The target was adenosylcobinamide kinase from Brevibacillus.

Target sequence: MVILITGGVRSGKSRFASTYAAQLGESGLFVATAIPGDAEMRERIRRHQEERAQAAFHWETAWEAYDLSGCLRRIKEQWQRESKNPVILVDCLTLWLSNWLLRHEHDQPMEKVSRRIEELTEELRDFPGTILLVSNEVGYGLVPDYLLGRQFRDLSGIMNQSVAAVSDQVFLVTAGIPLEIKSRAFHIPGRCP

Starting binder sequence: DDEEYKEVLKYAIRMIRLFVKIEGLSDEYAEELIKEAKEVYKKNPKAVYEFLYDFAEEFVLDN

A model of the two together, with the target as the first chain:
Amino acid sequence: MVILITGGVRSGKSRFASTYAAQLGESGLFVATAIPGDAEMRERIRRHQEERAQAAFHWETAWEAYDLSGCLRRIKEQWQRESKNPVILVDCLTLWLSNWLLRHEHDQPMEKVSRRIEELTEELRDFPGTILLVSNEVGYGLVPDYLLGRQFRDLSGIMNQSVAAVSDQVFLVTAGIPLEIKSRAFHIPGRCP
Amino acid sequence: DDEEYKEVLKYAIRMIRLFVKIEGLSDEYAEELIKEAKEVYKKNPKAVYEFLYDFAEEFVLDN
């Protein structure tokens, strides 16, 4: 089951994602897309995540700033070996996208980052477990006055549409209120869903 | 190590410029955060990882 959770900055989207994940399984794997530091910094961040954890719900943390598709493949292979299926929470796709965009800023960024989005979308298609993906809504803001900002805005919109298309649920979180929007989608007459 | 932390500082500066502008905040505010990141680096280059993560939590990860 693939769940996309979108919202603005400070919408409550990450809190909703963590709370909902805890209801969907017995344990969680938190996939952090921030650039990891050394072991000391990783341990500090892990403890910070534990402080936010529900007492009855255990989180493990994985770090993957770039190869999210490969990370998800490795997790699936491990599940098959260990007969475990924790709920995956990716926080967040927005940061993941920015990591790739900044890496490719001067080398065909639109093409190369779009390929990373396609790889992720294929990995999510018919995903055998439960995964929640947090992403920012950035398309309602002002159009940035510089190229990298416009590229990020465009790629973010493309990514969110592509992920939503393979998701079973899509939430918009606004003012702390989660609204499931995919079940309410208008279907254009004559189109197959 | 020092070259690694310098590269992380450069990355943090680019993240600040990207996300502060997307949030509709001023160029002046972004430059203040960049100045802060540089001061963190000068005092303790290793601390730049913590600064980058704290920025991401504030401006991207909604924590």
């Amino acid at each position: 089951m693939v769940i996309l959770i979108t919202g603005g900055v400070r919408s409550g989207k990450s809190r909703f994602a963590s709370t909902y994940a805890a209801q969907l399984g017995e344990s969680g794997l938190f996939v952090a897309t921030a650039i990891p530091g050394d072991a000391e910094m990783r341990e500090r961040i892990r403890r910070h995540q534990e402080e936010r954890a529900q007492a009855a719900f255990h989180w493990e943390t994985a770090w993957e700033a770039y190869d999210l598709s490969g990370c998800l493949r490795r997790i699936k292979e491990q599940w098959q070996r260990e007969s475990k299926n924790p709920v995956i929470l990716v926080d967040c796709l927005t940061l993941w996208l920015s990591n790739w965009l900044l890496r490719h800023e001067h080398d065909q960024p639109m093409e190369k980052v779009s390929r990373r989005i396609e790889e992720l979308t294929e990995e999510l298609r018919d995903f055998p477990g439960t995964i929640l993906l947090v992403s920012n809504e950035v398309g309602y803001g002002l159009v940035p006055d510089y190229l990298l900002g416009r590229q990020f805005r465009d790629l973010s919109g493309i990514m969110n549409q592509s992920v939503a298309a393979v998701s079973d649920q899509v939430f918009l979180v606004t003012a702390g209120i989660p609204l499931e929007i995919k079940s309410r989608a208008f279907h254009i007459p004559g189109r197959c869903p | 190590d020092d070259e690694e932390y310098k590269e992380v500082l450069k990355y943090a500066i680019r993240m600040i410029r990207l996300f502060v502008k997307i949030e509709g905040l001023s160029d002046e505010y972004a430059e203040e955060l960049i100045k802060e990141a540089k001061e963190v680096y000068k005092k303790n280059p290793k601390a730049v990882y913590e600064f980058l993560y704290d920025f991401a939590e504030e401006f991207v990860l909604d924590n």

All structures and binding outcomes described here were predicted by computation, and none was measured.

## Round 1: positions 11 and 14

The binder received histidine in place of Tyr11 and lysine in place of Arg14, which was predicted to boost binding greatly. His11 kept the tyrosine's packing against target Ile35, Asn99 and Leu102 and its hydrogen bond to Asn99. Lys14 kept the salt bridge to target Glu105 but lost a hydrogen bond to the Leu102 backbone. These similar contacts did not explain so large a gain. Both substitutions were carried forward.

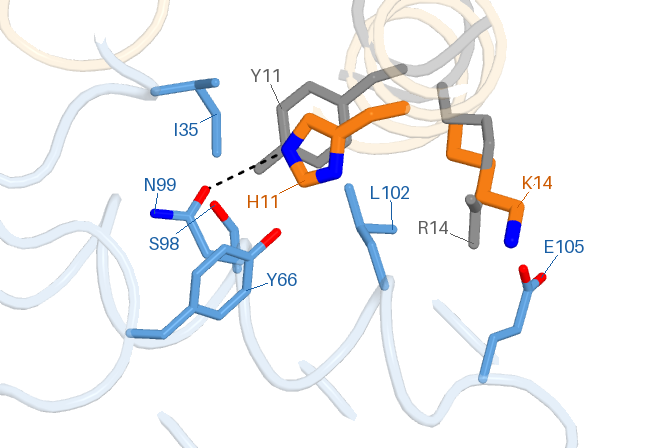
His11 and Lys14 near target Ile35, Asn99, Leu102 and Glu105, with old side chains gray, new ones orange and target residues blue. The close-ups each come from a single predicted structure, whose polar contacts are dashed; the discussion ignores those that don't recur across predictions.

## Round 2: positions 37 and 50

Leucine in place of Ala37, with aspartate in place of Glu50, was computed to be favorable. Position 37, in the binder's second helix, made no lasting target contact with either side chain. Asp50, in the third helix, preserved the salt bridge to target Arg44, perhaps benefiting from a shorter, less flexible side chain, although neither change was tested alone. Both were retained.

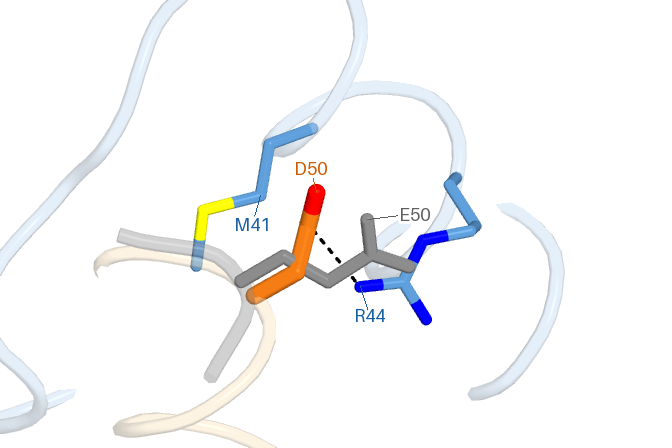
Aspartate in place of Glu50, beside target Met41 and Arg44.

## Round 3: positions 61 and 62

Lysine in place of Leu61 and glycine in place of Asp62 left predicted binding essentially unchanged. In the binder's tail, Asp62 had hydrogen-bonded to the backbone of the target loop from Arg10 to Lys13, whereas glycine bonded only to Arg10. Lys61 added a salt bridge to target Asp91 and a backbone hydrogen bond to target Lys13, possibly compensating. The pair was not adopted.

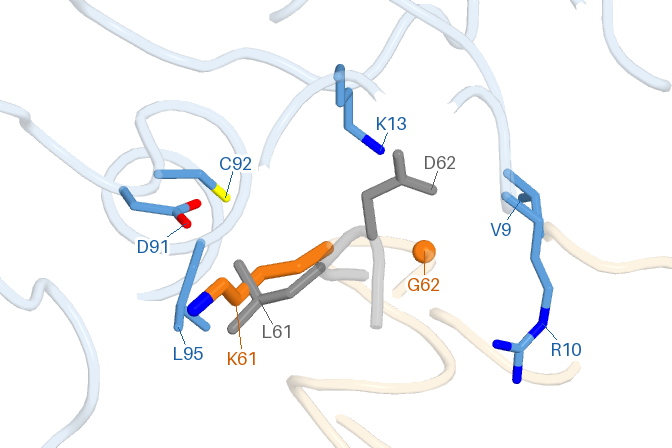
Lys61 and Gly62 near target Arg10, Lys13 and Asp91, with the old binder laid onto the new pose.

## Round 4: positions 50 and 62

With glutamate in place of Asp50 and proline in place of Asp62, the variant was less likely to bind, by the model, than the best design so far. Glu50 still paired with target Arg44. Pro62 rested against target Val9 and Arg10 and bonded to Ser14 through its backbone, but lacked the carboxylate suited to the loop's backbone amides, a plausible cost. Neither change was kept.

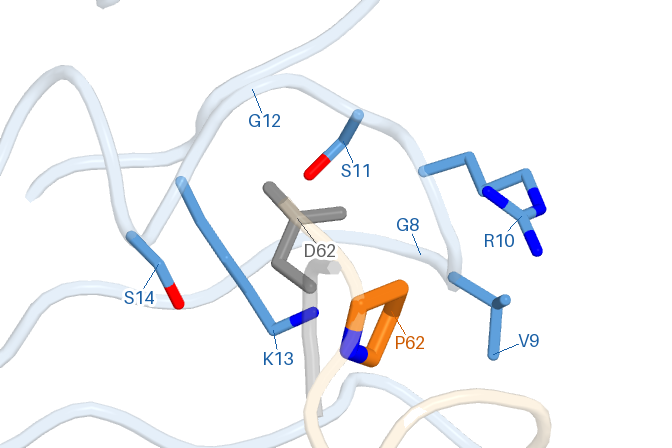
Proline in place of Asp62, beside target Gly8 to Ser14.

## Round 5: positions 50 and 56

Methionine in place of Asp50 and tryptophan in place of Ala56 were computed to be strongly unfavorable and were discarded. Met50 traded the salt bridge with target Arg44 for packing against Met41 and Ile45. Trp56 reached target Ala34 and Ile35, while binder Tyr49, Leu52 and Tyr53 lost contacts there, suggesting that the bulky ring crowded its neighbors.

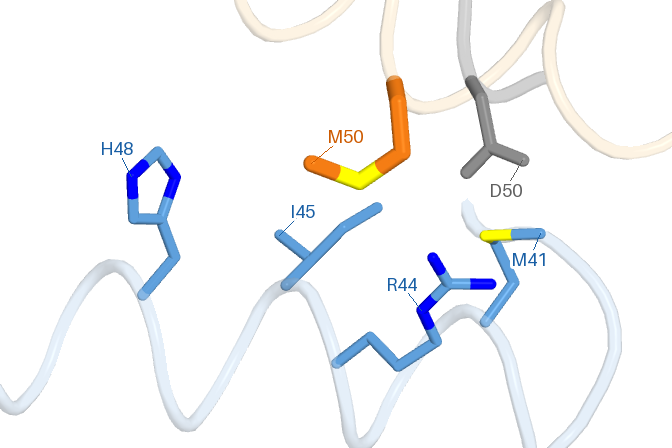
Methionine in place of Asp50, near target Met41, Arg44 and Ile45.

## Round 6: positions 18 and 61

Introducing methionine in place of Leu18 and tyrosine in place of Leu61 was predicted to diminish binding sharply. Both gained contacts, Met18 with target Tyr146 and Leu148, and Tyr61 with target Leu95 and the Asp91 backbone. However, binder His11 lost its hydrogen bond to target Asn99, and binder Leu52 left target Ile35, so accommodating the pair may have disturbed other regions. It was dropped.

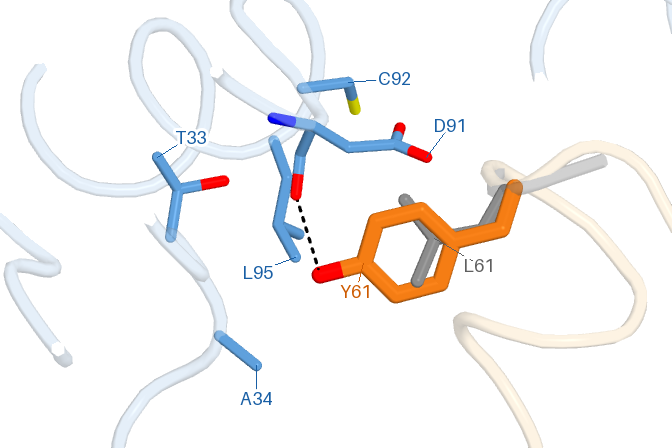
Tyrosine in place of Leu61, near target Asp91, Cys92 and Leu95.

## Round 7: positions 49 and 50

Leucine in place of Tyr49 and valine in place of Asp50 made binding less likely, by the model, and were not retained. The tyrosine had covered target Ile35, Pro36, Gly37 and Met41, whereas leucine reached only Gly37 and Met41. Val50 touched target Met41 but could not pair with Arg44. Lost ring surface, lost charge or both may have been responsible.

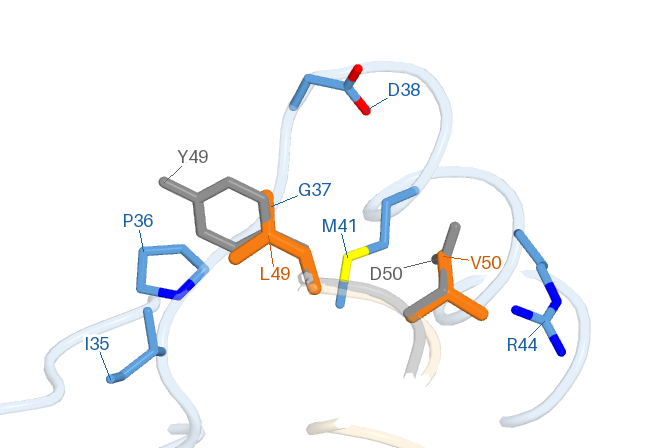
Leu49 and Val50 beside target Ile35 to Asp38, Met41 and Arg44.

## Round 8: positions 18 and 46

The combination of valine in place of Leu18 and arginine in place of Lys46 was computed to be unfavorable. Val18 still met target Phe152 and added Tyr146 and Leu148, while Arg46 paired with target Glu40 as well as Asp38. Valine's poor helix propensity, or the loss of the bond between binder His11 and target Asn99, may have outweighed these gains. Neither substitution was kept.

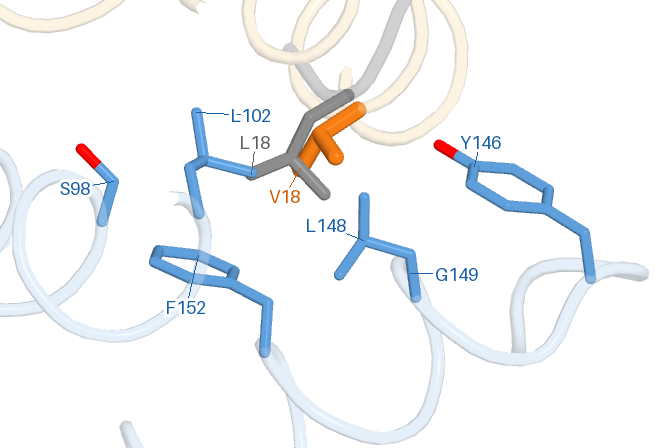
Valine in place of Leu18, near target Tyr146, Leu148 and Phe152.

## Round 9: positions 19 and 56

Tryptophan in place of Phe19, together with threonine in place of Ala56, was predicted to diminish binding and was set aside. Trp19 stayed against target Thr94 and Phe152 and hydrogen-bonded to Ser98, and Thr56 still touched target Leu95. Binder Val60 lost contact with target Thr94, hinting that this patch had little room for larger side chains.

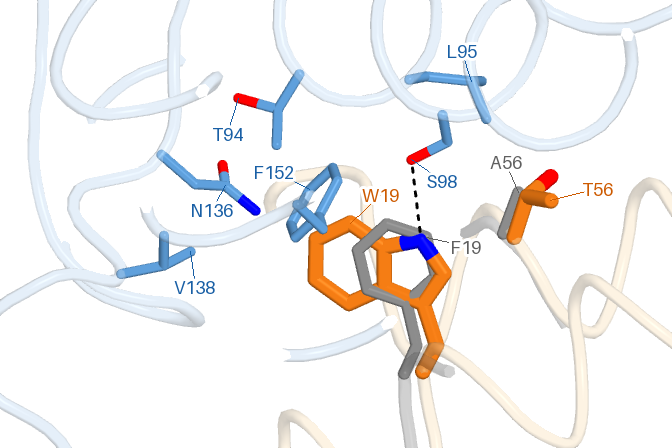
Trp19 and Thr56 near target Thr94, Leu95, Ser98 and Phe152.

## Round 10: positions 15 and 60

A variant with isoleucine in place of Met15 and serine in place of Val60 was much less likely to bind, by the model. Ile15 retained target Leu102 but no longer reached Leu95. The small, polar Ser60 touched target Cys92 instead of Thr94 and Leu95. Poorer hydrophobic packing around Leu95 was a likely cause, and the variant was rejected.

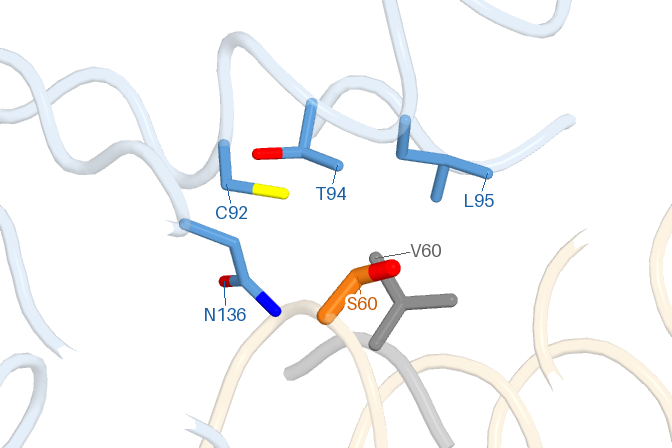
Serine in place of Val60, near target Cys92, Thr94, Leu95 and Asn136.

## Round 11: positions 23 and 62

Isoleucine in place of Glu23 and tryptophan in place of Asp62 were computed to be unfavorable. Position 23 only grazed target Val9, before and after. Trp62 gave up the hydrogen bonds to the target loop and hardly met Arg10, suggesting that a large ring could not replace the small acid. Both changes were discarded.

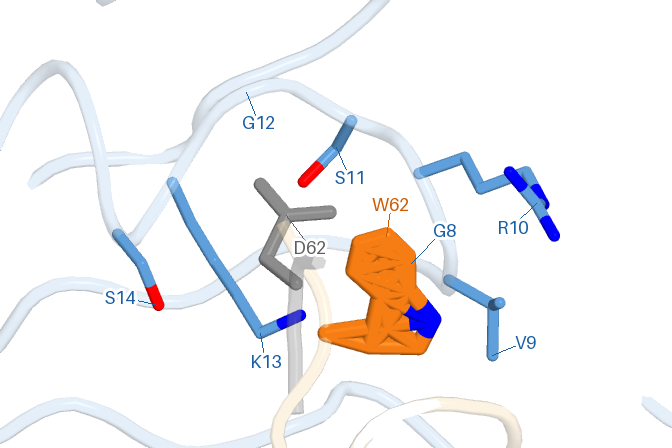
Tryptophan in place of Asp62, beside target Gly8 to Ser14.

## Round 12: positions 14 and 59

Binding was predicted to diminish with arginine in place of Lys14 and tyrosine in place of Phe59. Arg14 regained its hydrogen bond to the target Leu102 backbone and still paired with Glu105, while either ring at position 59 merely brushed target Val9. The contacts did not account for the decline, and the best design so far stood.

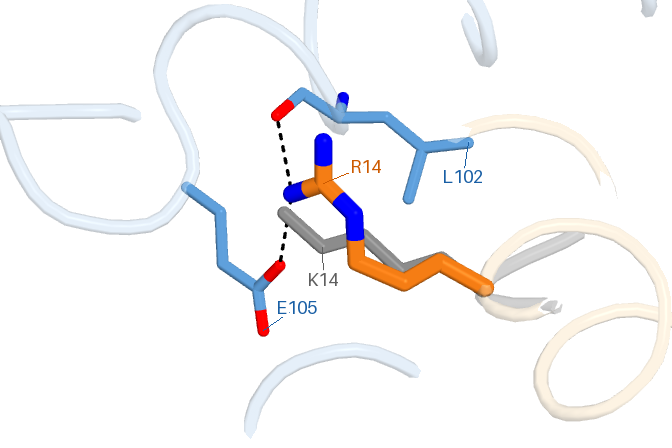
Arginine in place of Lys14, beside target Leu102 and Glu105.

## Round 13: positions 15 and 58

Arginine in place of Met15, with leucine in place of Glu58, was computed to be highly unfavorable and was not adopted. Arg15 lost methionine's packing against target Leu95 and Leu102 and hydrogen-bonded to Asn99, which binder His11 ceased to do. Position 58 stayed peripheral, so a charge on the hydrophobic patch seemed the likelier cause.

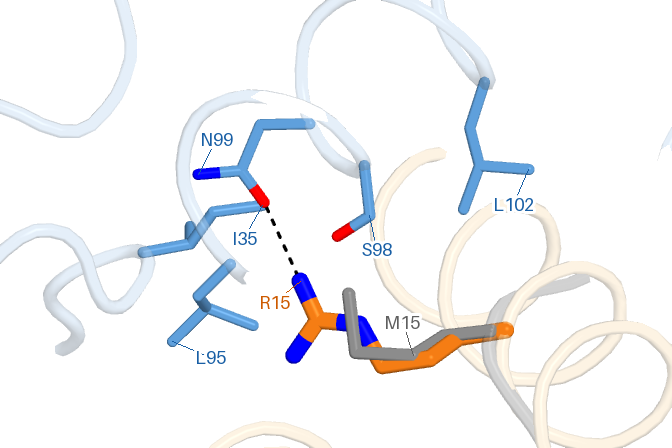
Arginine in place of Met15, near target Leu95, Asn99 and Leu102.

## Round 14: positions 52 and 54

Phenylalanine in place of Leu52 and proline in place of Asp54 made binding far less likely, by the model. Leu52 had rested against target Ile35 and Asp54 had skimmed target Arg44, but the variant could not be placed reliably on the target. Proline may have disrupted the third helix, though crowding by phenylalanine was also possible. The pair was dropped.

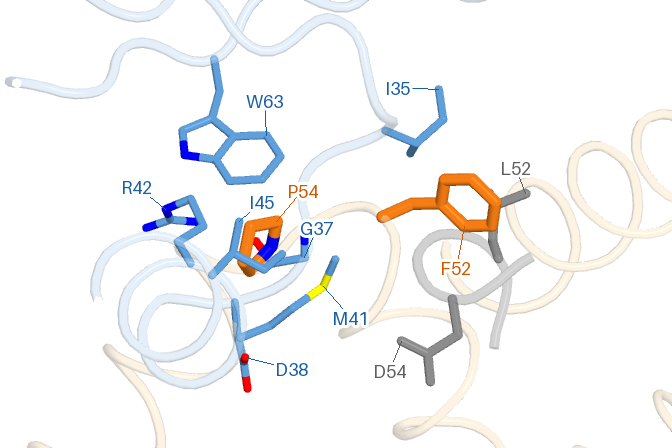
Phe52 and Pro54 near target Ile35, Met41 and Ile45, with the variant laid onto the earlier design's pose.

## Round 15: positions 54 and 63

Glutamate in place of Asp54 and aspartate in place of Asn63 were computed to be roughly neutral. Glu54 made no persistent contact, and Asp63 only brushed target Arg10, Arg15 and Arg52, much as asparagine had brushed Arg52. Both positions appeared marginal to the interface, and neither change was retained.

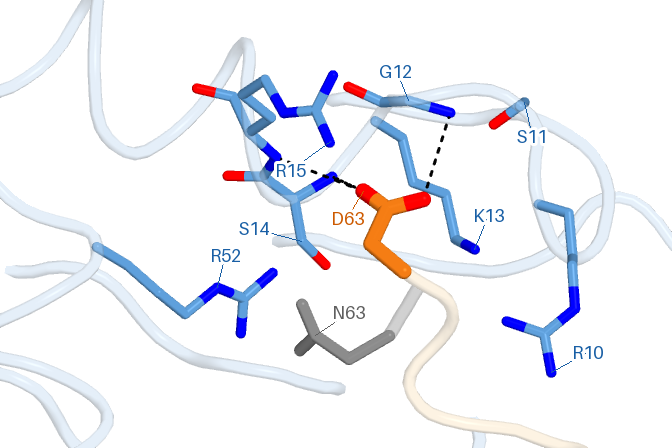
Aspartate in place of Asn63, near target Arg10, Arg15 and Arg52.

## Round 16: positions 49 and 62

Isoleucine in place of Tyr49 and tyrosine in place of Asp62 were predicted to diminish binding and were not kept. Ile49, like leucine earlier, lost target Ile35 and Pro36. Tyr62 exchanged the loop hydrogen bonds for packing against target Arg52. Either loss could have contributed.

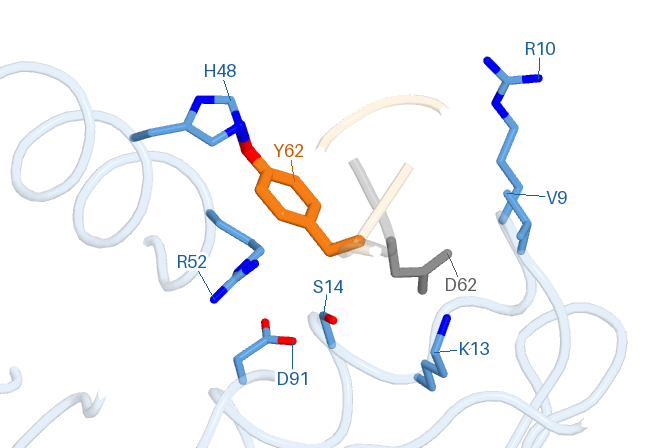
Tyrosine in place of Asp62, near target Arg10, Lys13 and Arg52.

## Final design and target preferences

The best design overall came from round 2 and carried His11, Lys14, Leu37 and Asp50. It had a confidently modelled interface and was predicted to be far more likely to bind than the starting binder.

Final binder sequence: DDEEYKEVLKHAIKMIRLFVKIEGLSDEYAEELIKELKEVYKKNPKAVYDFLYDFAEEFVLDN

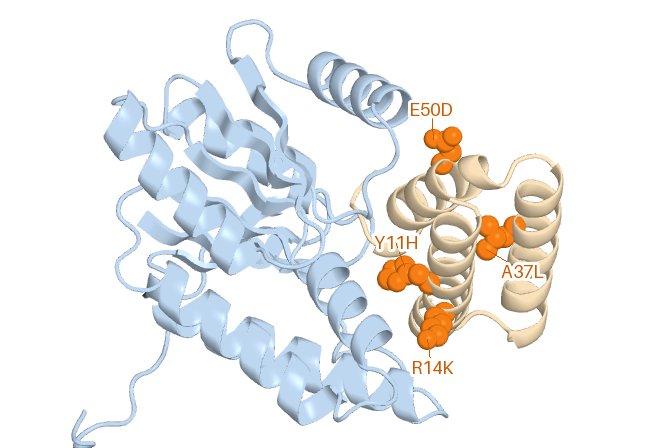
The final complex, with the target pale blue, the binder pale orange and side chains differing from the start as orange spheres.

Because substitutions came in pairs, preferences at single positions remained inferences. The predictions favored a hydrophobic center of binder Met15, Leu18, Phe19, Ala56 and Val60 over target Thr94, Leu95, Leu102 and Phe152, with position 56 kept small and an aromatic Tyr49 along target Ile35 to Gly37. Around it, they favored His11 bonding to target Asn99, Lys14 paired with target Glu105, and Asp50 paired with target Arg44. Binder Asp62 suited the backbone of the target loop from Arg10 to Lys13, although glycine was tolerated alongside Lys61.

The predictions argued against charged or polar side chains facing target Leu95, extra bulk at binder positions 19 and 56, aliphatic replacements at 49 and 50, proline or aromatic rings at 62, and proline within the third helix. They also disfavored several variants that gained new contacts while displacing existing ones.